What Makes a Better Minibinder for a NifU-Type Protein

The starting design is a helical minibinder of 81 residues that rests its first and fourth helices against the target, a Rhabditida protein with a NifU N-terminal domain, associated with iron-sulfur cluster assembly. Nothing here was measured: the structures are computed, and each effect comes from comparing predicted interfaces.

Target: MAFRLVPSTVRALSCPKVPLVTSTAKYHEKVIDHYENPRNVGALDKNDPNVGTGIVGAPACGDVMKLQIKVDENGKIVDAKFKTFGCGSAIASSSLATEWIRGKTIEYAGSIKNDQIAKELCLPPVKLHCSMLAQDAIEAALKDYKKKQGTKETAAGGESN

Starting design: PSEKEEMIAIFRKYLLKMFKKMGKEELFEKKADKFLKKVEAGEFDEDLYEEVLEEFADEEEEIRKVMSDVLDMLLDFLENQ

Co-folded model of the target and the binder:
């Protein structure tokens, strides 16, 4: 019967102290949400002239992020997709970034800075490079899109710089 | 180092990390590392891509998926240069 009070021990073993204190106290709800329910995972057709593709990597950790945008004739991002090889913070940063830019202009997307992403996700100092990688991915996708628009304009009889 | 060289080094680091996680560091050294060395030497083309997929054909599905994902991403990166 004294060992049937193991429920106290089982309660202590299954108590939030072991798993929840360590995990929950250190990680923001939005990181967990984006990690477990990533938005906009997938791919767009990289050969579509209206799709910009950015592929960037972080030398320190080996994280790689692909971010793609589809832009309409008004400069609006009508679709955004990502695929990320990396830690949970890298996945959360790409997921948040695609969520923020979808439905917005390419000018708005170009204004997003890593500080905004890091603040929203409450990233710890050791994970701040994940937010920079997300900013770099957006910038690379915009650069690729603008390059395609220059080529498309040239083929259509126009040229832009 | 060039953007190409830097990105290949990043892919190398990612692959090594994944192979270590799967307990397959020796397999990385035997097969994956030599592919990356050929890419660094400028030898990446469709023939090398197919050769690597064939070399890993007998491996576990998780390993094959990691390799194919990296090959696809690397090809996408090089085509966008």
């Amino acid at each position: 019967m004294a060992f049937r009070l193991v429920p106290s021990t089982v309660r202590a073993l299954s108590c939030p102290k072991v798993p929840l204190v360590t995990s929950t106290a250190k990680y923001h709800e939005k990181v967990i949400d984006h990690y477990e329910n990533p938005r906009n995972v997938g791919a767009l057709d990289k050969n579509d002239p209206n799709v910009g593709t950015g592929i960037v990597g972080a030398p320190a950790c080996g994280d790689v992020m692909k971010l793609q945008i589809k832009v309409d004739e008004n400069g609006k991002i009508v679709d955004a997709k990502f695929k990320t090889f990396g830690c949970g913070s890298a996945i959360a940063s790409s997921s948040l970034a695609t969520e923020w830019i979808r439905g917005k202009t390419i000018e708005y997307a170009g204004s997003i800075k890593n500080d905004q992403i890091a603040k929203e996700l409450c990233l710890p100092p050791v994970k701040l490079h994940c937010s920079m990688l997300a900013q770099d991915a957006i910038e690379a996708a915009l650069k690729d899109y603008k390059k395609k628009q220059g080529t498309k304009e040239t083929a259509a009889g126009g040229e832009s710089n | 180092p060039s953007e190409k060289e830097e990105m290949i080094a990043i892919f190398r680091k990612y692959l090594l990390k994944m192979f270590k996680k799967m307990g397959k560091e020796e397999l990385f050294e035997k097969k994956a590392d030599k592919f990356l060395k050929k890419v660094e030497a400028g030898e990446f083309d469709e023939d090398l891509y197919e050769e690597v997929l064939e070399e890993f054909a007998d491996e576990e599905e998780e390993i094959r998926k990691v390799m194919s994902d990296v090959l696809d991403m690397l090809l996408d990166f090089l085509e966008n240069q």

On binder helix 1, Met7, Ile10, Phe11, Lys13, Tyr14 and Lys17 follow the target's strand and loop from Ile55 to Val64. On helix 4, Val70, Met73 and Phe77 together cover target Ile55 and Phe85, while Asp69, Asp76 and Glu79 pair with target lysines. Every change is made in the binder and judged against the baseline, the best design so far.

1. What does Met7Ala + Ile10Val + Tyr14Phe do to the starting design? It ranks far lower. No reliable pose emerges, so the new contacts are unknown. Met7 lay across target Ile55, Val56 and Gly57, Ile10 along Gly57 to Pro59, and Tyr14 against Gly62 and Phe85. Trimming all three may leave helix 1 with too little contact surface.

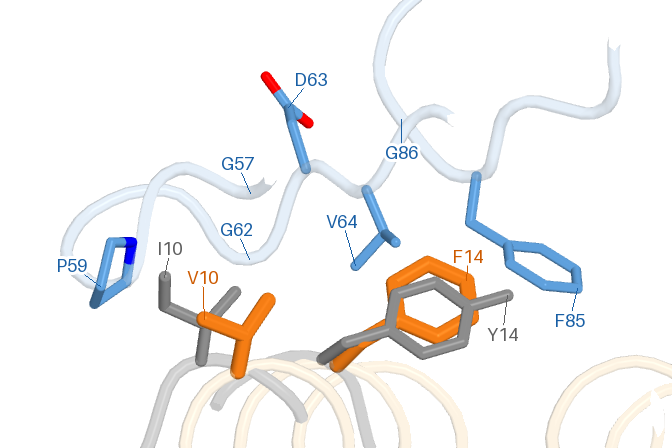
Ile10Val and Tyr14Phe near target Pro59, Gly62 and Phe85, with old side chains gray, new ones orange and target residues blue. Only one of the repeated predictions is pictured each time, with dashes for its possible hydrogen bonds; the text goes by what most predictions agree on, which may be fewer bonds.

2. How does Ile10Leu + Phe11Ala + Tyr14Arg fare? It is predicted to weaken binding greatly, and the model cannot place it with confidence. The ring at 11 that met target Val64 is gone, and the ring beside target Phe85 gives way to a charged chain, plausibly a poor match for these nonpolar partners.

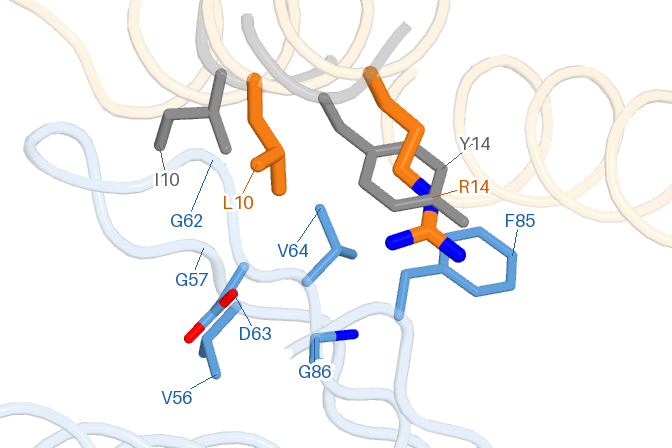
Ile10Leu and Tyr14Arg, laid onto the earlier pose, near target Gly62, Val64 and Phe85.

3. What about Ile10Leu + Glu55Lys + Asn80Lys? This design comes out about level with the baseline and is not kept. Leu10 retains isoleucine's contacts and adds target Val64, but binder Lys13 and Lys17 lose their hydrogen bonds to the target's loop backbone. Binder position 55 has no lasting contact, and 80 only grazes the target with either side chain. Gains and losses may cancel.

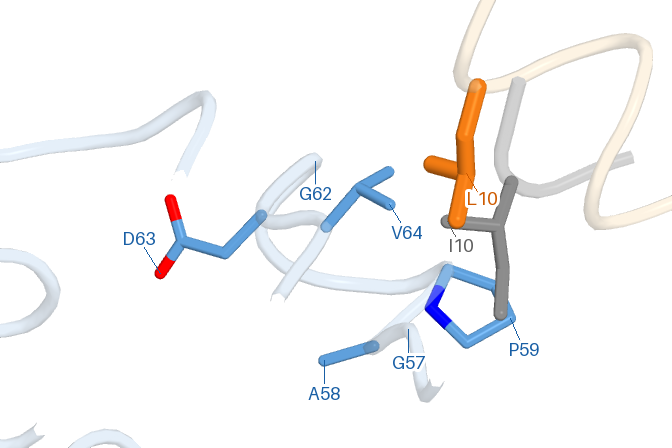
Ile10Leu beside target Gly57, Pro59, Gly62 and Val64.

4. Where does Phe11Ile + Lys13Tyr + Tyr14Met land? It comes out behind in the prediction. Ile11 hardly reaches target Val64. Tyr13 leans on target Cys61 and Gly62 but lacks lysine's hydrogen bonds to the backbone of Pro59 and Ala60. Met14 keeps tyrosine's partners and adds Val64, and binder Met18 now meets target Phe85, yet this extra packing apparently does not make up the losses.

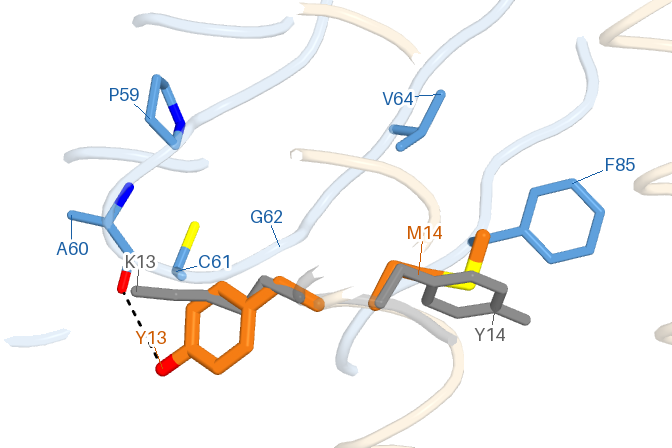
Lys13Tyr and Tyr14Met near target Pro59, Ala60, Cys61 and Phe85.

5. What follows from Phe11Trp + Lys17Val + Asp76Ala? The design ranks much lower, with no dependable pose. Lys17 formed a salt bridge with target Asp63 and a hydrogen bond to the Cys61 backbone, while Asp76 bridged target Lys46 and Lys66. Valine and alanine can do neither job, and tryptophan may crowd the space by target Val64.

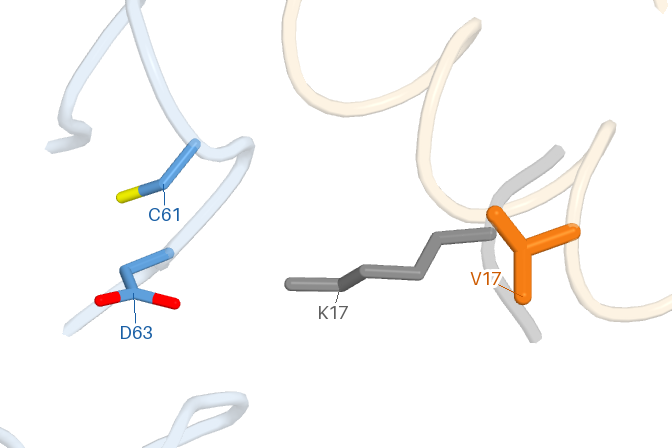
Lys17Val, laid onto the earlier pose, beside target Cys61 and Asp63.

6. How does Lys17Glu + Asp76Tyr + Asn80Gln compare? It falls far behind in the prediction, and its placement is uncertain. In the old pose, Glu17 would face the like charge of target Asp63, and Tyr76 would offer no negative charge to target Lys46 and Lys66. These seem likelier causes than the mild swap at 80, which only brushed target Thr53 and Asp144.

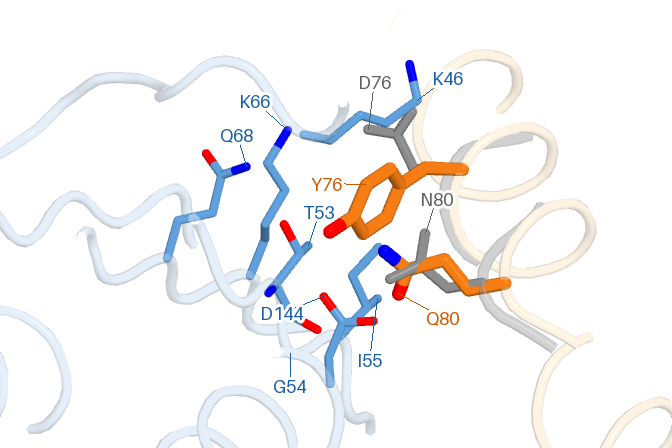
Asp76Tyr and Asn80Gln, laid onto the earlier pose, near target Lys46, Thr53 and Lys66.

7. What is the effect of Ile10Arg + Phe11Met + Asp76Glu? Predicted binding weakens sharply, and no trustworthy pose is found. Arginine brings bulk and charge to a spot pressed against target Gly57, Ala58, Pro59 and Gly62, and methionine replaces the ring on target Val64. Glu76 keeps its charge with a longer reach, but its share of the result cannot be separated.

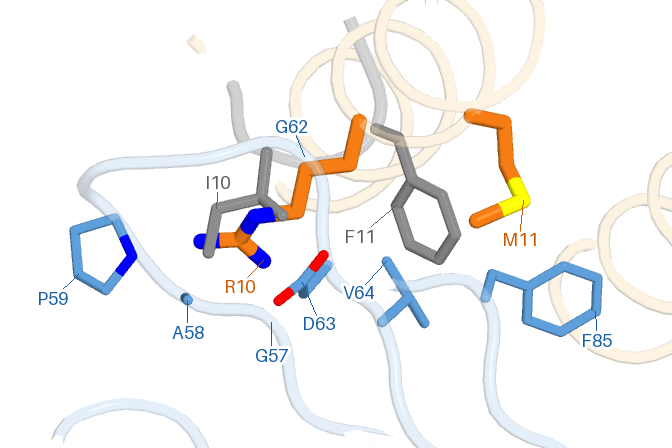
Ile10Arg and Phe11Met near target Gly57, Pro59 and Val64.

8. What does Tyr14Phe + Lys17Arg + Asn80Met do? It is predicted to strengthen binding greatly and becomes the baseline. Phe14 stays on target Phe85, though it leaves Gly62. Arg17 preserves the bond to the target's Cys61 backbone and the salt bridge to Asp63, perhaps with better geometry from its broad guanidinium group. Met80 settles on target Thr53, which asparagine only skimmed. No change earns the credit alone, but Tyr14Phe, also in design 1, is evidently not harmful in every setting.

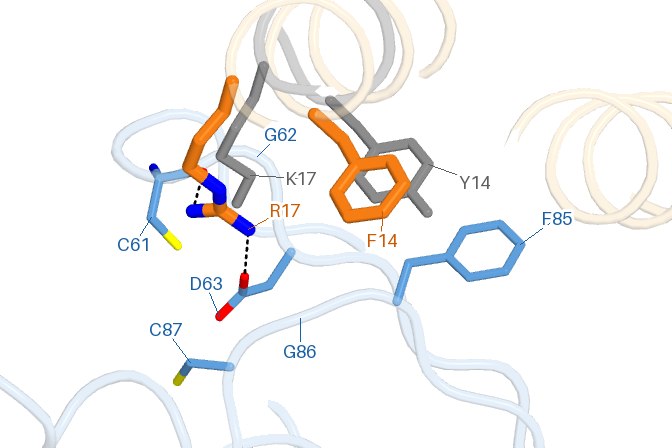
Lys17Arg and Tyr14Phe near target Cys61, Asp63 and Phe85.

9. How does Ile10Val + Phe14Asn + Val70Ser fare? It ranks far lower. Val10 keeps the same partners. Asn14 gains a hydrogen bond to the target's Gly62 backbone but leaves Phe85, as does binder Phe11, and binder Glu79 stops packing against target Lys46. Ser70 still touches Phe85, joined by binder Val66. Small polar side chains are probably poor cover for that aromatic ring.

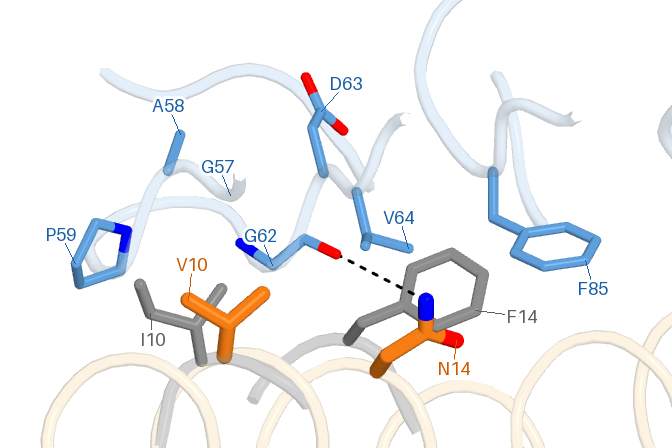
Ile10Val and Phe14Asn near target Gly62 and Phe85, with the old binder laid onto the new pose.

10. What comes of Ile10Ala + Glu26Lys + Leu48Val? The design comes out ahead in the prediction and is the new baseline. Ala10 keeps only target Gly57, but its neighbors gain: binder Ala9 meets target Pro59, Phe14 reaches Gly86, and Arg17 bonds to the Gly62 backbone. Binder Lys13 loses its bond to target Pro59, and Met73 leaves Val64. A smaller residue may let the helix sit closer, although the changes at 26 and 48, both off the interface, could contribute.

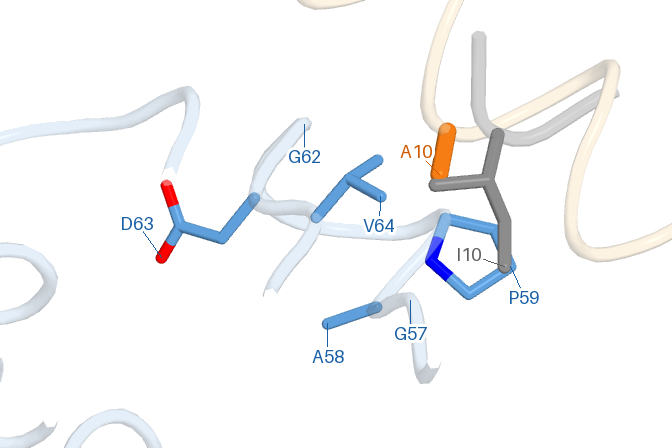
Ile10Ala beside target Gly57, Pro59 and Gly62.

11. What about Met18Glu + Asp45Ser + Leu71Met? The ranking is essentially unchanged, so the baseline stands. These positions lie in helix 1, a loop and helix 4, and none holds a lasting contact with the target before or after.

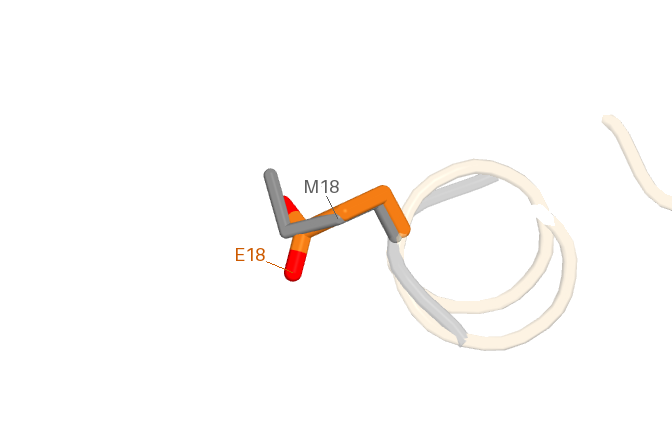
Met18Glu, with no target residue close enough to be drawn.

12. How does Lys21Arg + Asp45Ser + Leu71Met compare? It ranks higher and is carried forward as the baseline. None of the three, including position 21 on helix 1, steadily touches the target, so contacts do not explain the gain. Comparison with design 11 suggests that Arg21 helps, or that Glu18 offset a benefit from the two shared changes.

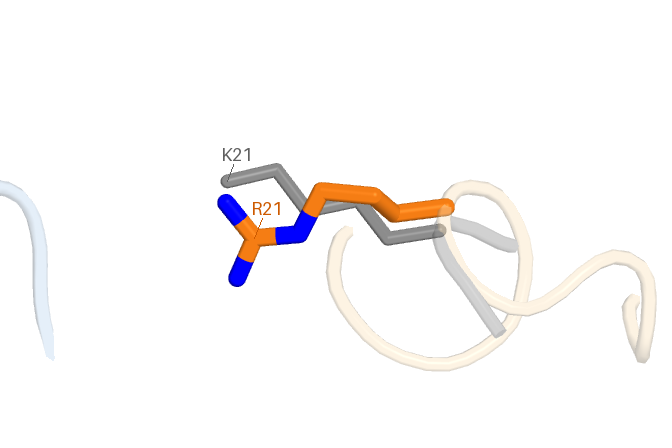
Lys21Arg, with no target residue close enough to be drawn.

13. Where does Ala10Leu + Arg17Glu + Glu79Ala land? It comes out far behind in the prediction. Leu10 touches more of the target, from Gly57 to Val64, but binder Glu6 and Lys13 lose packing on the target's loop. Glu17 gives up both backbone hydrogen bonds and the salt bridge to target Asp63, and Ala79 loses the bridge to target Lys46. Since leucine was tolerated in design 3, the lost charge pairs are the stronger suspects.

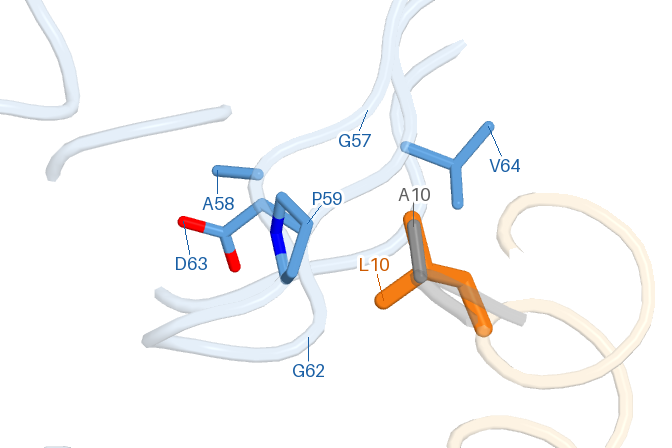
Ala10Leu beside target Gly57, Pro59, Gly62 and Val64.

14. What follows from Glu6His + Phe14Leu + Arg17Gln? Binding is predicted to weaken greatly, and the pose becomes unreliable. Glu6 rested on target Pro59, and Phe14 on Gly62, Phe85 and Gly86. Leucine lacks the flat ring that may suit this surface, and glutamine can donate hydrogen bonds but cannot form a salt bridge with target Asp63.

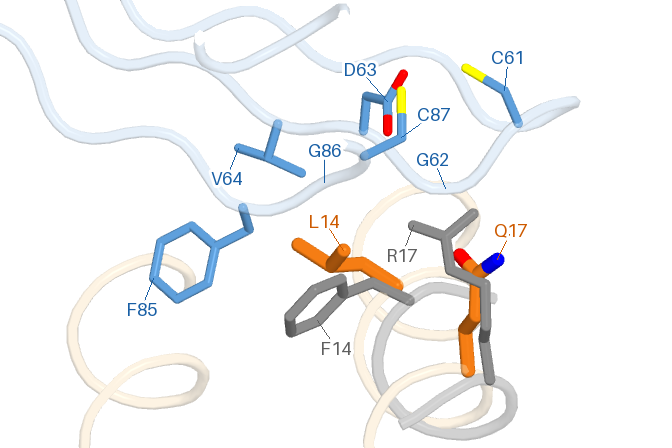
Phe14Leu and Arg17Gln, laid onto the earlier pose, near target Cys61, Asp63 and Phe85.

15. What is the effect of Ala10Gln + Asp69Asn + Val70Ala? The design ranks much lower and has no convincing placement. Glutamine puts a long polar chain where alanine sat against target Gly57. Asn69 lacks the charge that paired with target Lys83, and Ala70 offers less surface to Phe85. Any of these could matter.

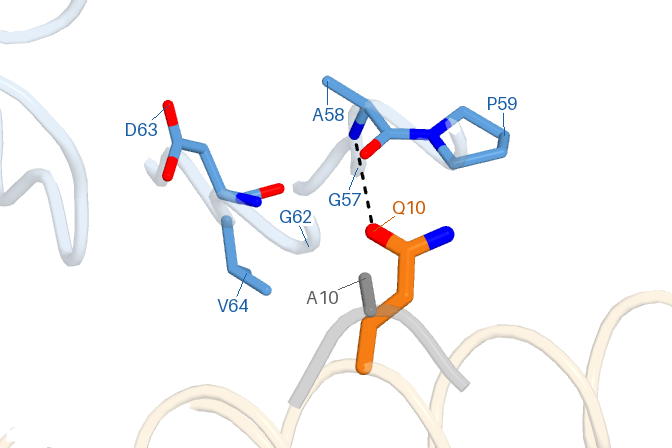
Ala10Gln near target Gly57, Pro59 and Gly62.

16. How does Glu6Asp + Ala10Gly + Phe11Leu fare? It drops far behind in the prediction. Asp6 still meets target Pro59, Leu11 keeps Val64 and Phe85, and binder Met73 regains Val64. However, Gly10 only brushes the target, and binder Phe14 loses target Gly62 and Gly86. Glycine may remove a useful methyl group and loosen the helix, while leucine may fill its space less well than phenylalanine.

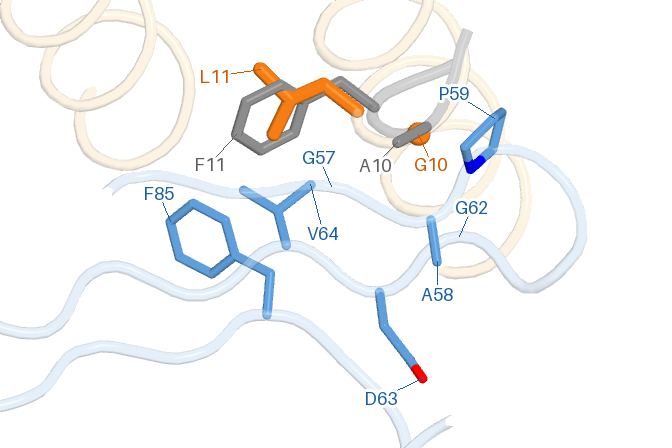
Ala10Gly and Phe11Leu near target Pro59, Val64 and Phe85.

The best design overall is design 12, which accumulates the changes from designs 8, 10 and 12. It ranks far higher than the start, and its interface is predicted with confidence.

Best design: PSEKEEMIAAFRKFLLRMFKRMGKEKLFEKKADKFLKKVEAGEFSEDVYEEVLEEFADEEEEIRKVMSDVMDMLLDFLEMQ

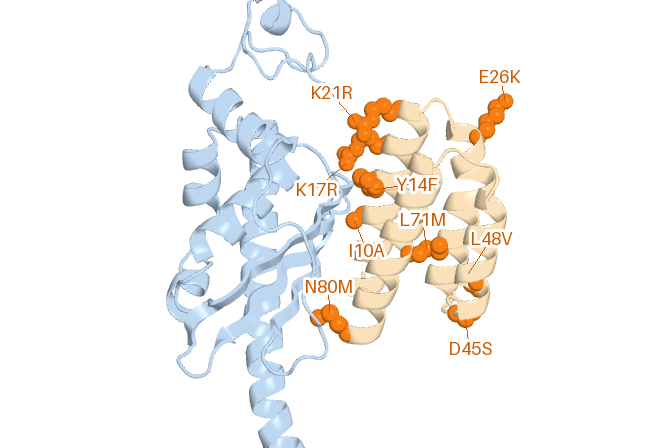
The whole final complex, with the target pale blue, the binder pale orange and side chains that differ from the start as orange spheres.

What does this target want from a binder? Because changes always came in groups, the preferences at single positions are inferences. The predictions favor a nonpolar center over target Ile55, Val64 and Phe85, built from binder Met7, Phe11, Phe14, Val70, Met73 and Phe77, with Met80 extending it to target Thr53. Along the target's loop from Pro59 to Gly62, they favor a small alanine at binder position 10, Lys13 for backbone hydrogen bonding, and a positive residue at 17, arginine in the best design, to pair with target Asp63. On helix 4, they favor acidic side chains: Asp69 for target Lys83, Asp76 for Lys46 and Lys66, and Glu79 for Lys46.

The predictions argue against replacing Phe11, giving up the aromatic ring at 14, putting glycine or a long polar chain at 10, and removing or reversing the charges that form salt bridges. Every design that did one of these ranked lower, even when it gained contacts elsewhere.